Client: The target is a GNAT family acetyltransferase with this sequence: MDERHRVDGRQDGELTDVGQRSDAEQLSAILVDGRRAGLTAYRDRGEQRVFFHTETDDAFAGRGLAGELVRQALADVRASGKRIVPVCPYVASYLERHDGFAGITDPVTPDVLAWLEEQLT

The starting binder is a nanobody: EVQLVESGGGLVQPGGSLRLSCAASGFTFEPSPMSWVRQAPGKGLEWIGRIYNPEMTAYNPSLKSLVTISRDNSKNTLYLQMNSLRAEDTATYYCARPNYMRGLTIYWGQGTTVTVSS

Here is the predicted structure of the unmutated complex.
Amino acid sequence: MDERHRVDGRQDGELTDVGQRSDAEQLSAILVDGRRAGLTAYRDRGEQRVFFHTETDDAFAGRGLAGELVRQALADVRASGKRIVPVCPYVASYLERHDGFAGITDPVTPDVLAWLEEQLT
Amino acid sequence: EVQLVESGGGLVQPGGSLRLSCAASGFTFEPSPMSWVRQAPGKGLEWIGRIYNPEMTAYNPSLKSLVTISRDNSKNTLYLQMNSLRAEDTATYYCARPNYMRGLTIYWGQGTTVTVSS
Repeated sequence: MDERHRVDGRQDGELTDVGQRSDAEQLSAILVDGRRAGLTAYRDRGEQRVFFHTETDDAFAGRGLAGELVRQALADVRASGKRIVPVCPYVASYLERHDGFAGITDPVTPDVLAWLEEQLT
Repeated sequence: EVQLVESGGGLVQPGGSLRLSCAASGFTFEPSPMSWVRQAPGKGLEWIGRIYNPEMTAYNPSLKSLVTISRDNSKNTLYLQMNSLRAEDTATYYCARPNYMRGLTIYWGQGTTVTVSS
């Protein structure tokens, strides 16, 4: 399977988590054993990816999956040349603790929120 | 299992105020945007607003001056404060939450009825 099994991630049968972005669903997800264990939903506003909702499955609690999910989703934003708008409080909190994405993060403005509501209704 | 239970409805006089509550369970509350909607008798659903976190709310522009949405994440509870109520605010009020883990499914509470009448 893995070329080596990691630490929790060791040979002890640790579940393999895999990040996956779905353009059709407008979300990034993290999968554990092929099951969706968490997601963060977004809508793209030009060059801005506006994250507004994060969910995790309680069955996978305590594994750091939400943090890893967000990190991978934000790395995808960077790779796409887009910018981050952290409407979702989990994404906002992540950015407060990790400054590696500060250069591509935009503030949440009233215009973005009004636009987002049009996308969600 | 997701459950949303609205409460606090009742009869109120025009010009009065009322605070509705929505008790939520069965999902991680804090990162979930939550909405209030209402349905007046014989009418379609009318969106009131959506709250993303305690400082970040979007409102129906026609209702913005009359309502305040808030949440207490430590109690898994969503609130709707309504002021200066009028007869046209008579409606059943619902809280709502999308569920993206199973496609886009919207969970609704059973609603709480507000009647504004002399």

Where is the site?

Consultant: It spans target strands carrying Arg36 to Leu39 and Phe52 to Glu55, helical residues including Pro89, Tyr90, Leu113, Leu116 and Glu117, and loop residues such as Asp57, Val87 and Val108. Numbering runs sequentially along each chain, with no antibody scheme. All structures and binding outcomes here are computed estimates, and none is measured. The starting nanobody has no reliably predicted placement on the target.

Client: What does Tyr52Gly do in the binder's CDR2?

Consultant: It underperforms the start in silico. Glycine removes an aromatic side chain and makes the backbone more flexible, but neither design docks convincingly, so contacts cannot explain the difference. The start remains the running best.

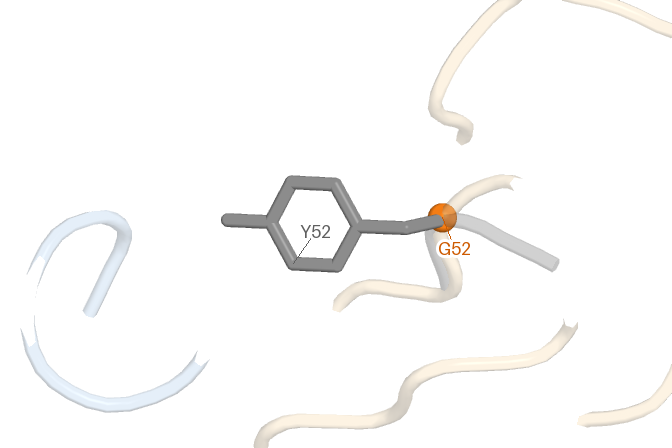
Tyr52Gly, with the old binder laid onto the new pose, the old residue gray and the new orange; target residues, otherwise blue, are too distant to draw. These views use one predicted model apiece and draw its polar contacts as dashes; the text counts only contacts that most of the models share.

Client: And Pro31Tyr, in CDR1?

Consultant: Predicted affinity is far higher, and this candidate becomes the running best. The binder now has a credible pose, with its Tyr31 against target Tyr90. Pairing aromatic rings may anchor the loop, although removing proline's backbone restraint could also contribute.

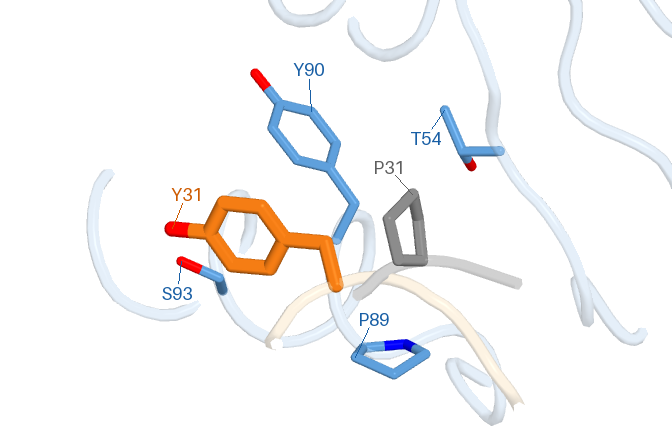
Pro31Tyr, with target Thr54, Pro89, Tyr90 and Ser93.

Client: With Tyr31 carried forward, how does Tyr100Phe in CDR3 fare?

Consultant: It is predicted to bind worse. Both rings rest on target Leu39, Phe52 and His53, but the hydrogen bonds to target Glu55 from the binder's residue 100 backbone and from its Asn99 disappear. The tyrosine hydroxyl may therefore help indirectly, by positioning the loop.

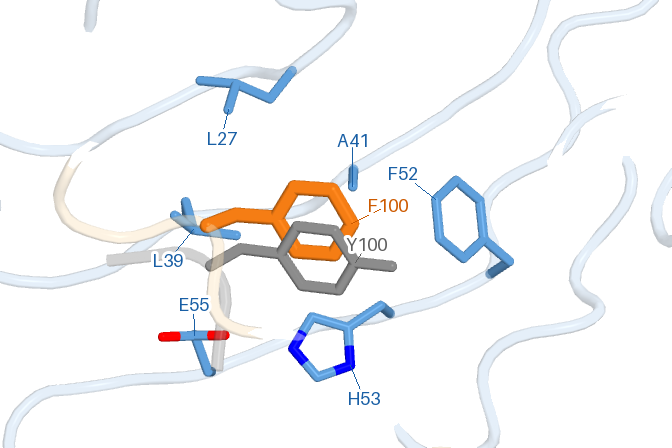
Tyr100Phe among target Leu27, Leu39, Ala41, Phe52, His53 and Glu55.

Client: What about Tyr52Ile in CDR2?

Consultant: That candidate underperforms by a wide margin in silico. In the running best, binder Tyr52 lies against target Val87, Leu113 and Leu116 and hydrogen-bonds to Glu117. With isoleucine, no dependable pose remains. This hydrophobic patch with an acidic edge seems to suit a long ring with a polar tip, which neither isoleucine nor glycine supplies.

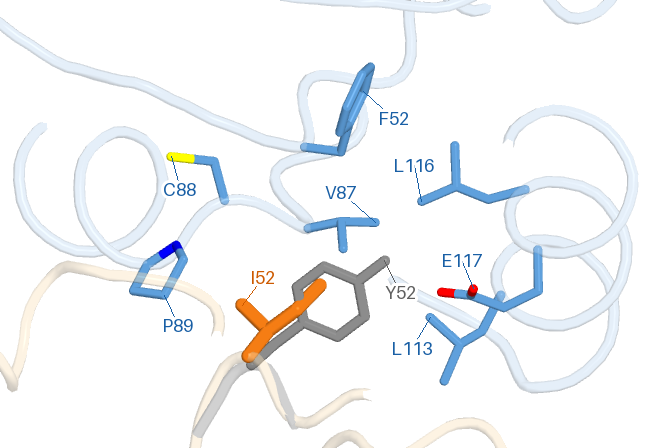
Tyr52Ile laid onto the earlier design's pose, with target residues including Val87, Leu113, Leu116 and Glu117.

Client: How does Arg50Asn, also in CDR2, compare?

Consultant: Predicted affinity is lower. Binder Arg50 forms a salt bridge with target Glu117. Asparagine still touches and hydrogen-bonds to that glutamate, but it is neutral, so the missing charge pairing is a likely cost. Binder Asn99 also loses its hydrogen bond to target Glu55.

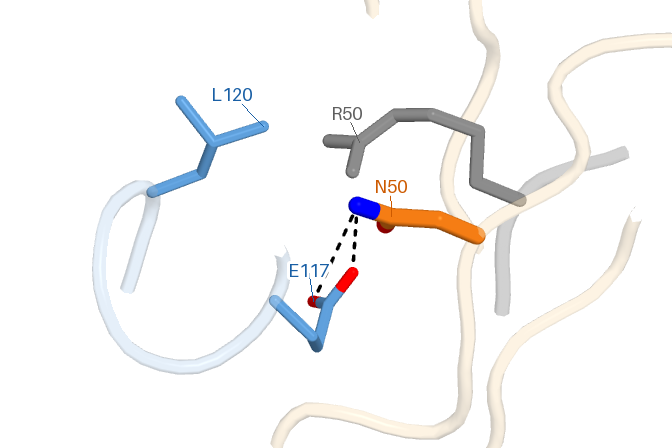
Arg50Asn beside target Glu117 and Leu120.

Client: And Ala58Leu, further along CDR2?

Consultant: It is predicted to bind far worse. Either side chain contacts target Glu117. Elsewhere, binder Arg97 gains a hydrogen bond to target His53, while binder Asn99 loses its bond to target Glu55. Leucine may be too bulky here, though the contacts do not clearly account for so large a drop.

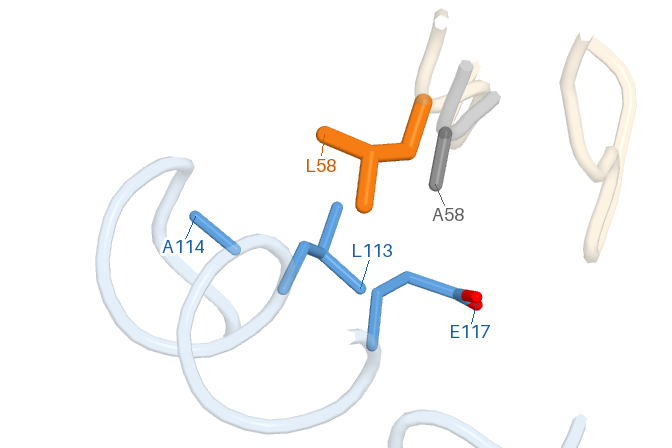
Ala58Leu, with target Leu113, Ala114 and Glu117.

Client: What happens with Tyr100His in CDR3?

Consultant: It underperforms the running best in silico. Histidine keeps the backbone hydrogen bond to target Glu55 but gives up the packing against Leu39, Phe52 and His53, and the binder docks differently. Its smaller, more polar ring probably covers that strand surface less well.

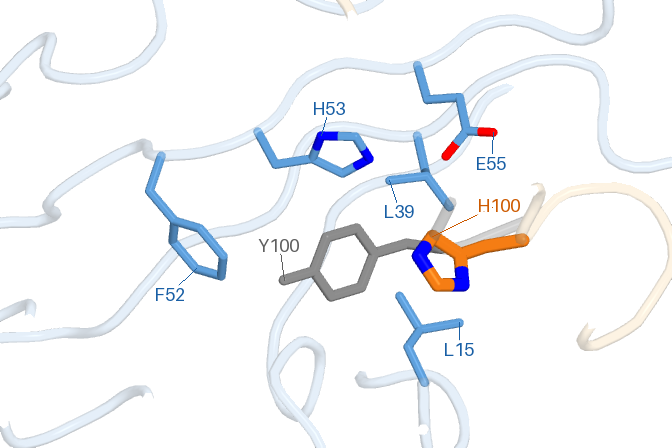
Tyr100His, with target Leu15, Leu39, Phe52, His53 and Glu55.

Client: Suppose Tyr31Ser in CDR1 comes together with Gly103Arg in CDR3.

Consultant: Predicted affinity falls steeply. Beforehand, binder Tyr31 leans on target Tyr90 and binder Gly103 has no consistent partner; afterwards, the binder cannot be placed with confidence. Losing the aromatic ring is a plausible cause, but the added arginine could also matter, and this pair cannot separate them.

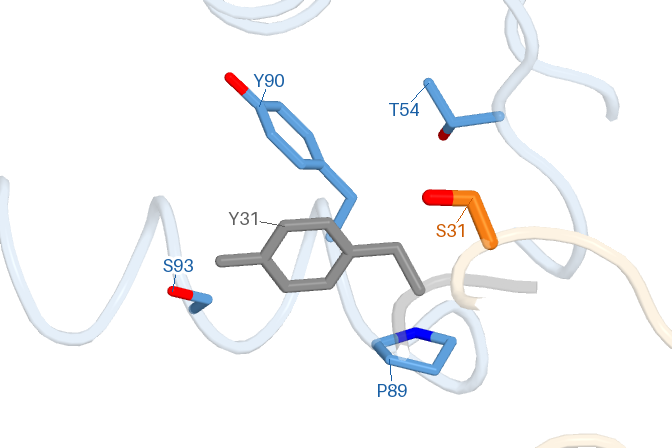
Tyr31Ser, with target Thr54, Pro89, Tyr90 and Ser93.

Client: What does Met56Ile do in CDR2?

Consultant: It outperforms the running best in silico and is carried forward alongside Tyr31. Methionine touches target Val87, Val108 and Leu113, whereas isoleucine keeps only Val108 and Leu113. The gain may come from a stiffer, branched side chain fitting this hydrophobic patch with less loss of freedom.

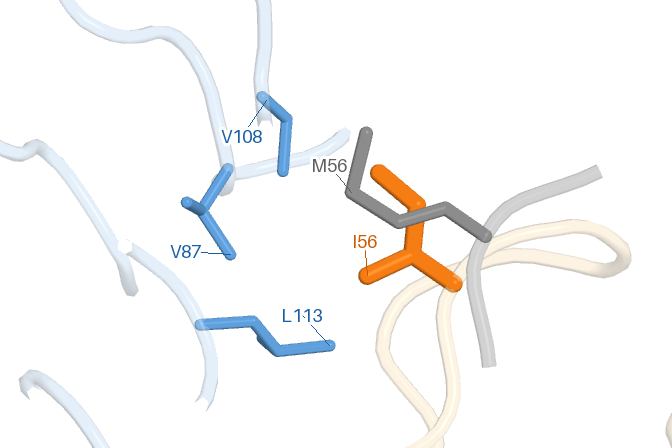
Met56Ile beside target Val87, Val108 and Leu113.

Client: On that background, how does Pro98Ser in CDR3 fare?

Consultant: The candidate is predicted to bind much worse. Binder Pro98 only grazes target His53, serine makes no lasting contact, and the binder adopts another pose. With so little direct contact at stake, proline's role is probably to hold CDR3 in shape.

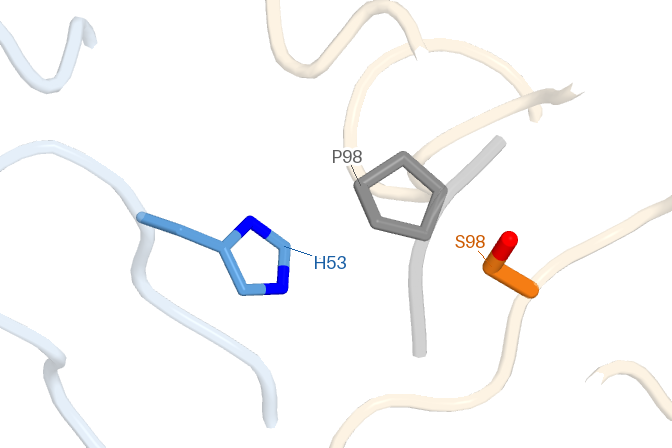
Pro98Ser, with target His53.

Client: And its neighbour, Arg97Phe?

Consultant: Predicted affinity is far lower. Binder Arg97 just brushes target Glu55, while phenylalanine sits against both His53 and Glu55. The pose shifts, bringing binder Tyr31 onto target Thr54 and binder Asn53 onto target Pro89. Added contact need not help: replacing a positive charge with a hydrophobic ring beside a glutamate may cost more than the packing returns.

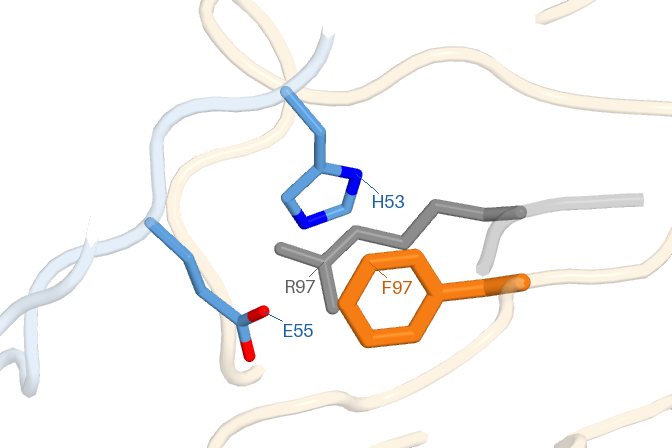
Arg97Phe beside target His53 and Glu55.

Client: What about Tyr100Glu with Gly103Tyr, both in CDR3?

Consultant: Together they underperform heavily in silico. Binder Glu100 only skims target Leu39, His53 and Glu55, without tyrosine's packing or backbone hydrogen bond. Binder position 103 goes from faint contact with target Glu25 to resting on Arg35, in a different pose. Repulsion from target Glu55 is plausible, but neither mutation can be blamed alone.

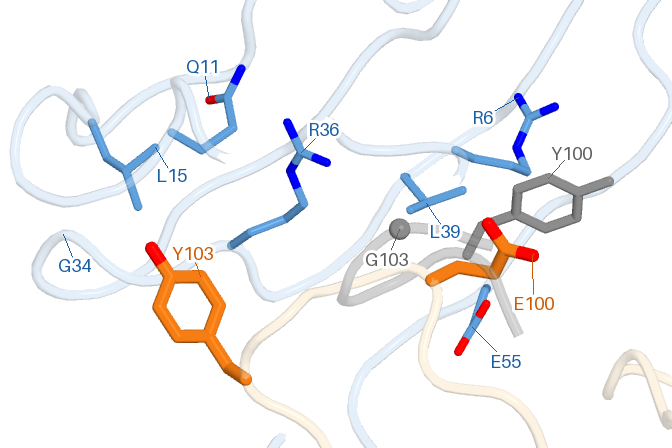
Tyr100Glu and Gly103Tyr, with target residues including Gly34, Arg36, Leu39 and Glu55.

Client: How do Tyr52Phe and Thr57Phe do together in CDR2?

Consultant: They are predicted to make binding far worse. The binder's new Phe52 contacts the target's Phe52, Val87 and Leu116, but loses Leu113 and the hydrogen bond to Glu117. Binder position 57 stays at the fringe of target Leu113, and binder Asn99 no longer bonds to target Glu55. This fits a role for the Tyr52 hydroxyl, though the bulk at 57 may contribute.

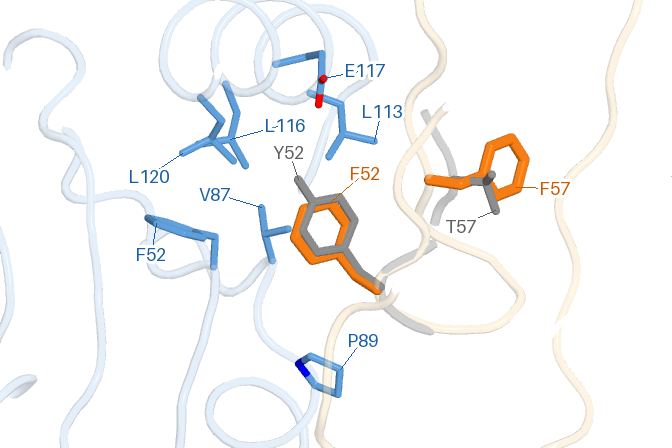
Tyr52Phe and Thr57Phe, with target residues including Phe52, Val87, Leu113, Leu116 and Glu117.

Client: And Tyr31Val in CDR1 with Met101Phe in CDR3?

Consultant: Predicted affinity drops sharply. Valine still meets target Tyr90. Binder Phe101 keeps methionine's contacts with target Arg36 through Leu39 and Glu55 and adds Thr56 and Asp57, but the backbone hydrogen bond to Arg36 is gone. Either a smaller surface at 31 or a rigid ring at 101 could be responsible.

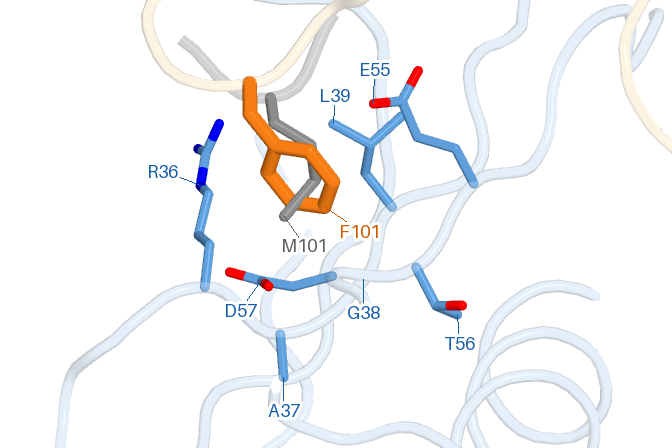
Met101Phe, with target Arg36 through Leu39 and Glu55 through Asp57.

Client: What about Glu30Met in CDR1 with Thr57Val in CDR2?

Consultant: This candidate is predicted to bind better and becomes the running best. Both positions remain marginal, with binder residue 30 grazing target Pro89 and residue 57 grazing target Leu113. The new packing appears elsewhere: binder Tyr52 and Asn53 against target Pro89, and binder Asn99 against target Glu55. The less polar side chains may help the loops settle, but neither mutation can take the credit alone.

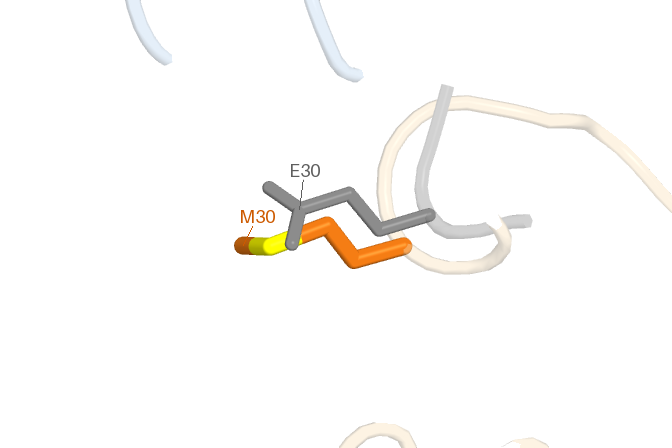
Glu30Met, with no target residue near enough to draw.

Client: With those two carried forward, what does Tyr100Asp do in CDR3?

Consultant: It underperforms in silico. Aspartate hardly reaches target Leu39 and Glu55, losing tyrosine's packing and backbone hydrogen bond. Binder Asn99 lets go of target Glu55, and binder Asn53 of target Pro89. New contacts from binder Pro98 to target His53 and binder Met101 to target Thr56 apparently do not compensate. A short acid seems ill suited to a partly hydrophobic surface beside a glutamate.

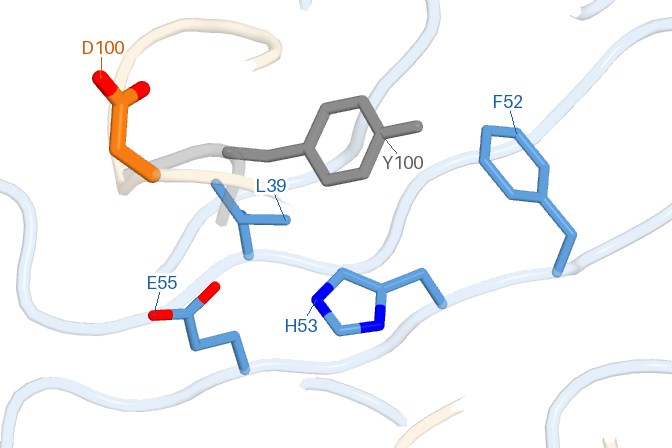
Tyr100Asp, with target Leu39, Phe52, His53 and Glu55.

Client: How does Arg50Asn in CDR2 fare on this background?

Consultant: Here predicted affinity is far lower. Binder Arg50 both presses against target Glu117 and forms the salt bridge, while asparagine offers only a hydrogen bond. The pose shifts, and binder Tyr52 leaves target Pro89. Both candidates with this mutation suggest that a long, positive side chain suits the position.

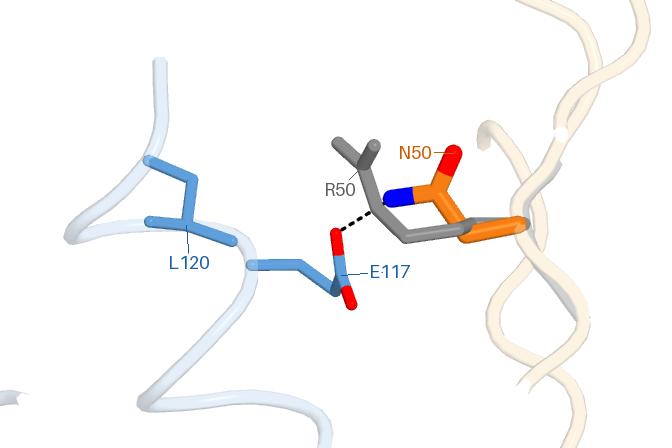
Arg50Asn, with target Glu117 and Leu120.

Client: Which design is best overall?

Consultant: The one combining Glu30Met, Pro31Tyr, Met56Ile and Thr57Val. It far outperforms the start in silico and has a confidently predicted interface. Its sequence is: EVQLVESGGGLVQPGGSLRLSCAASGFTFMYSPMSWVRQAPGKGLEWIGRIYNPEIVAYNPSLKSLVTISRDNSKNTLYLQMNSLRAEDTATYYCARPNYMRGLTIYWGQGTTVTVSS

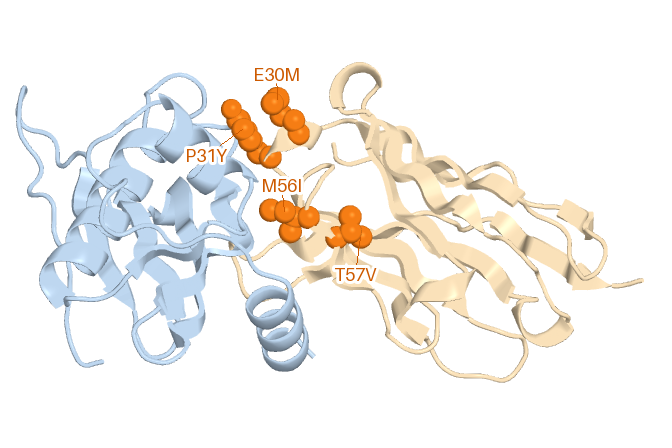
The whole final complex, with the target pale blue, the binder pale orange and side chains that differ from the start as orange spheres.

Client: What does this target want from a binder?

Consultant: At target Pro89 and Tyr90, the predictions favor a tyrosine at binder position 31, with binder Pro33 and Asn53 also covering Pro89. Around target Glu117, they favor a positive Arg50, a hydrogen-bonding aromatic Tyr52 and a small Ala58, with framework Trp47 packing alongside. The hydrophobic patch at target Val108 and Leu113 suits a branched Ile56.

On the strands, they favor binder Tyr100 over target Leu39, Phe52 and His53, with its backbone and binder Asn99 hydrogen-bonding to target Glu55. Binder Met101 lies along target Arg36 to Leu39, although no candidate isolates its contribution. Binder Met30 and Val57 are supported only as a pair.

The predictions argue against acids or other rings at binder position 100, losing the tyrosine at 52, neutralizing Arg50 and adding bulk at 58. They also favor keeping Arg97 and Pro98, which scarcely meet the target but appear to hold the binder in its pose.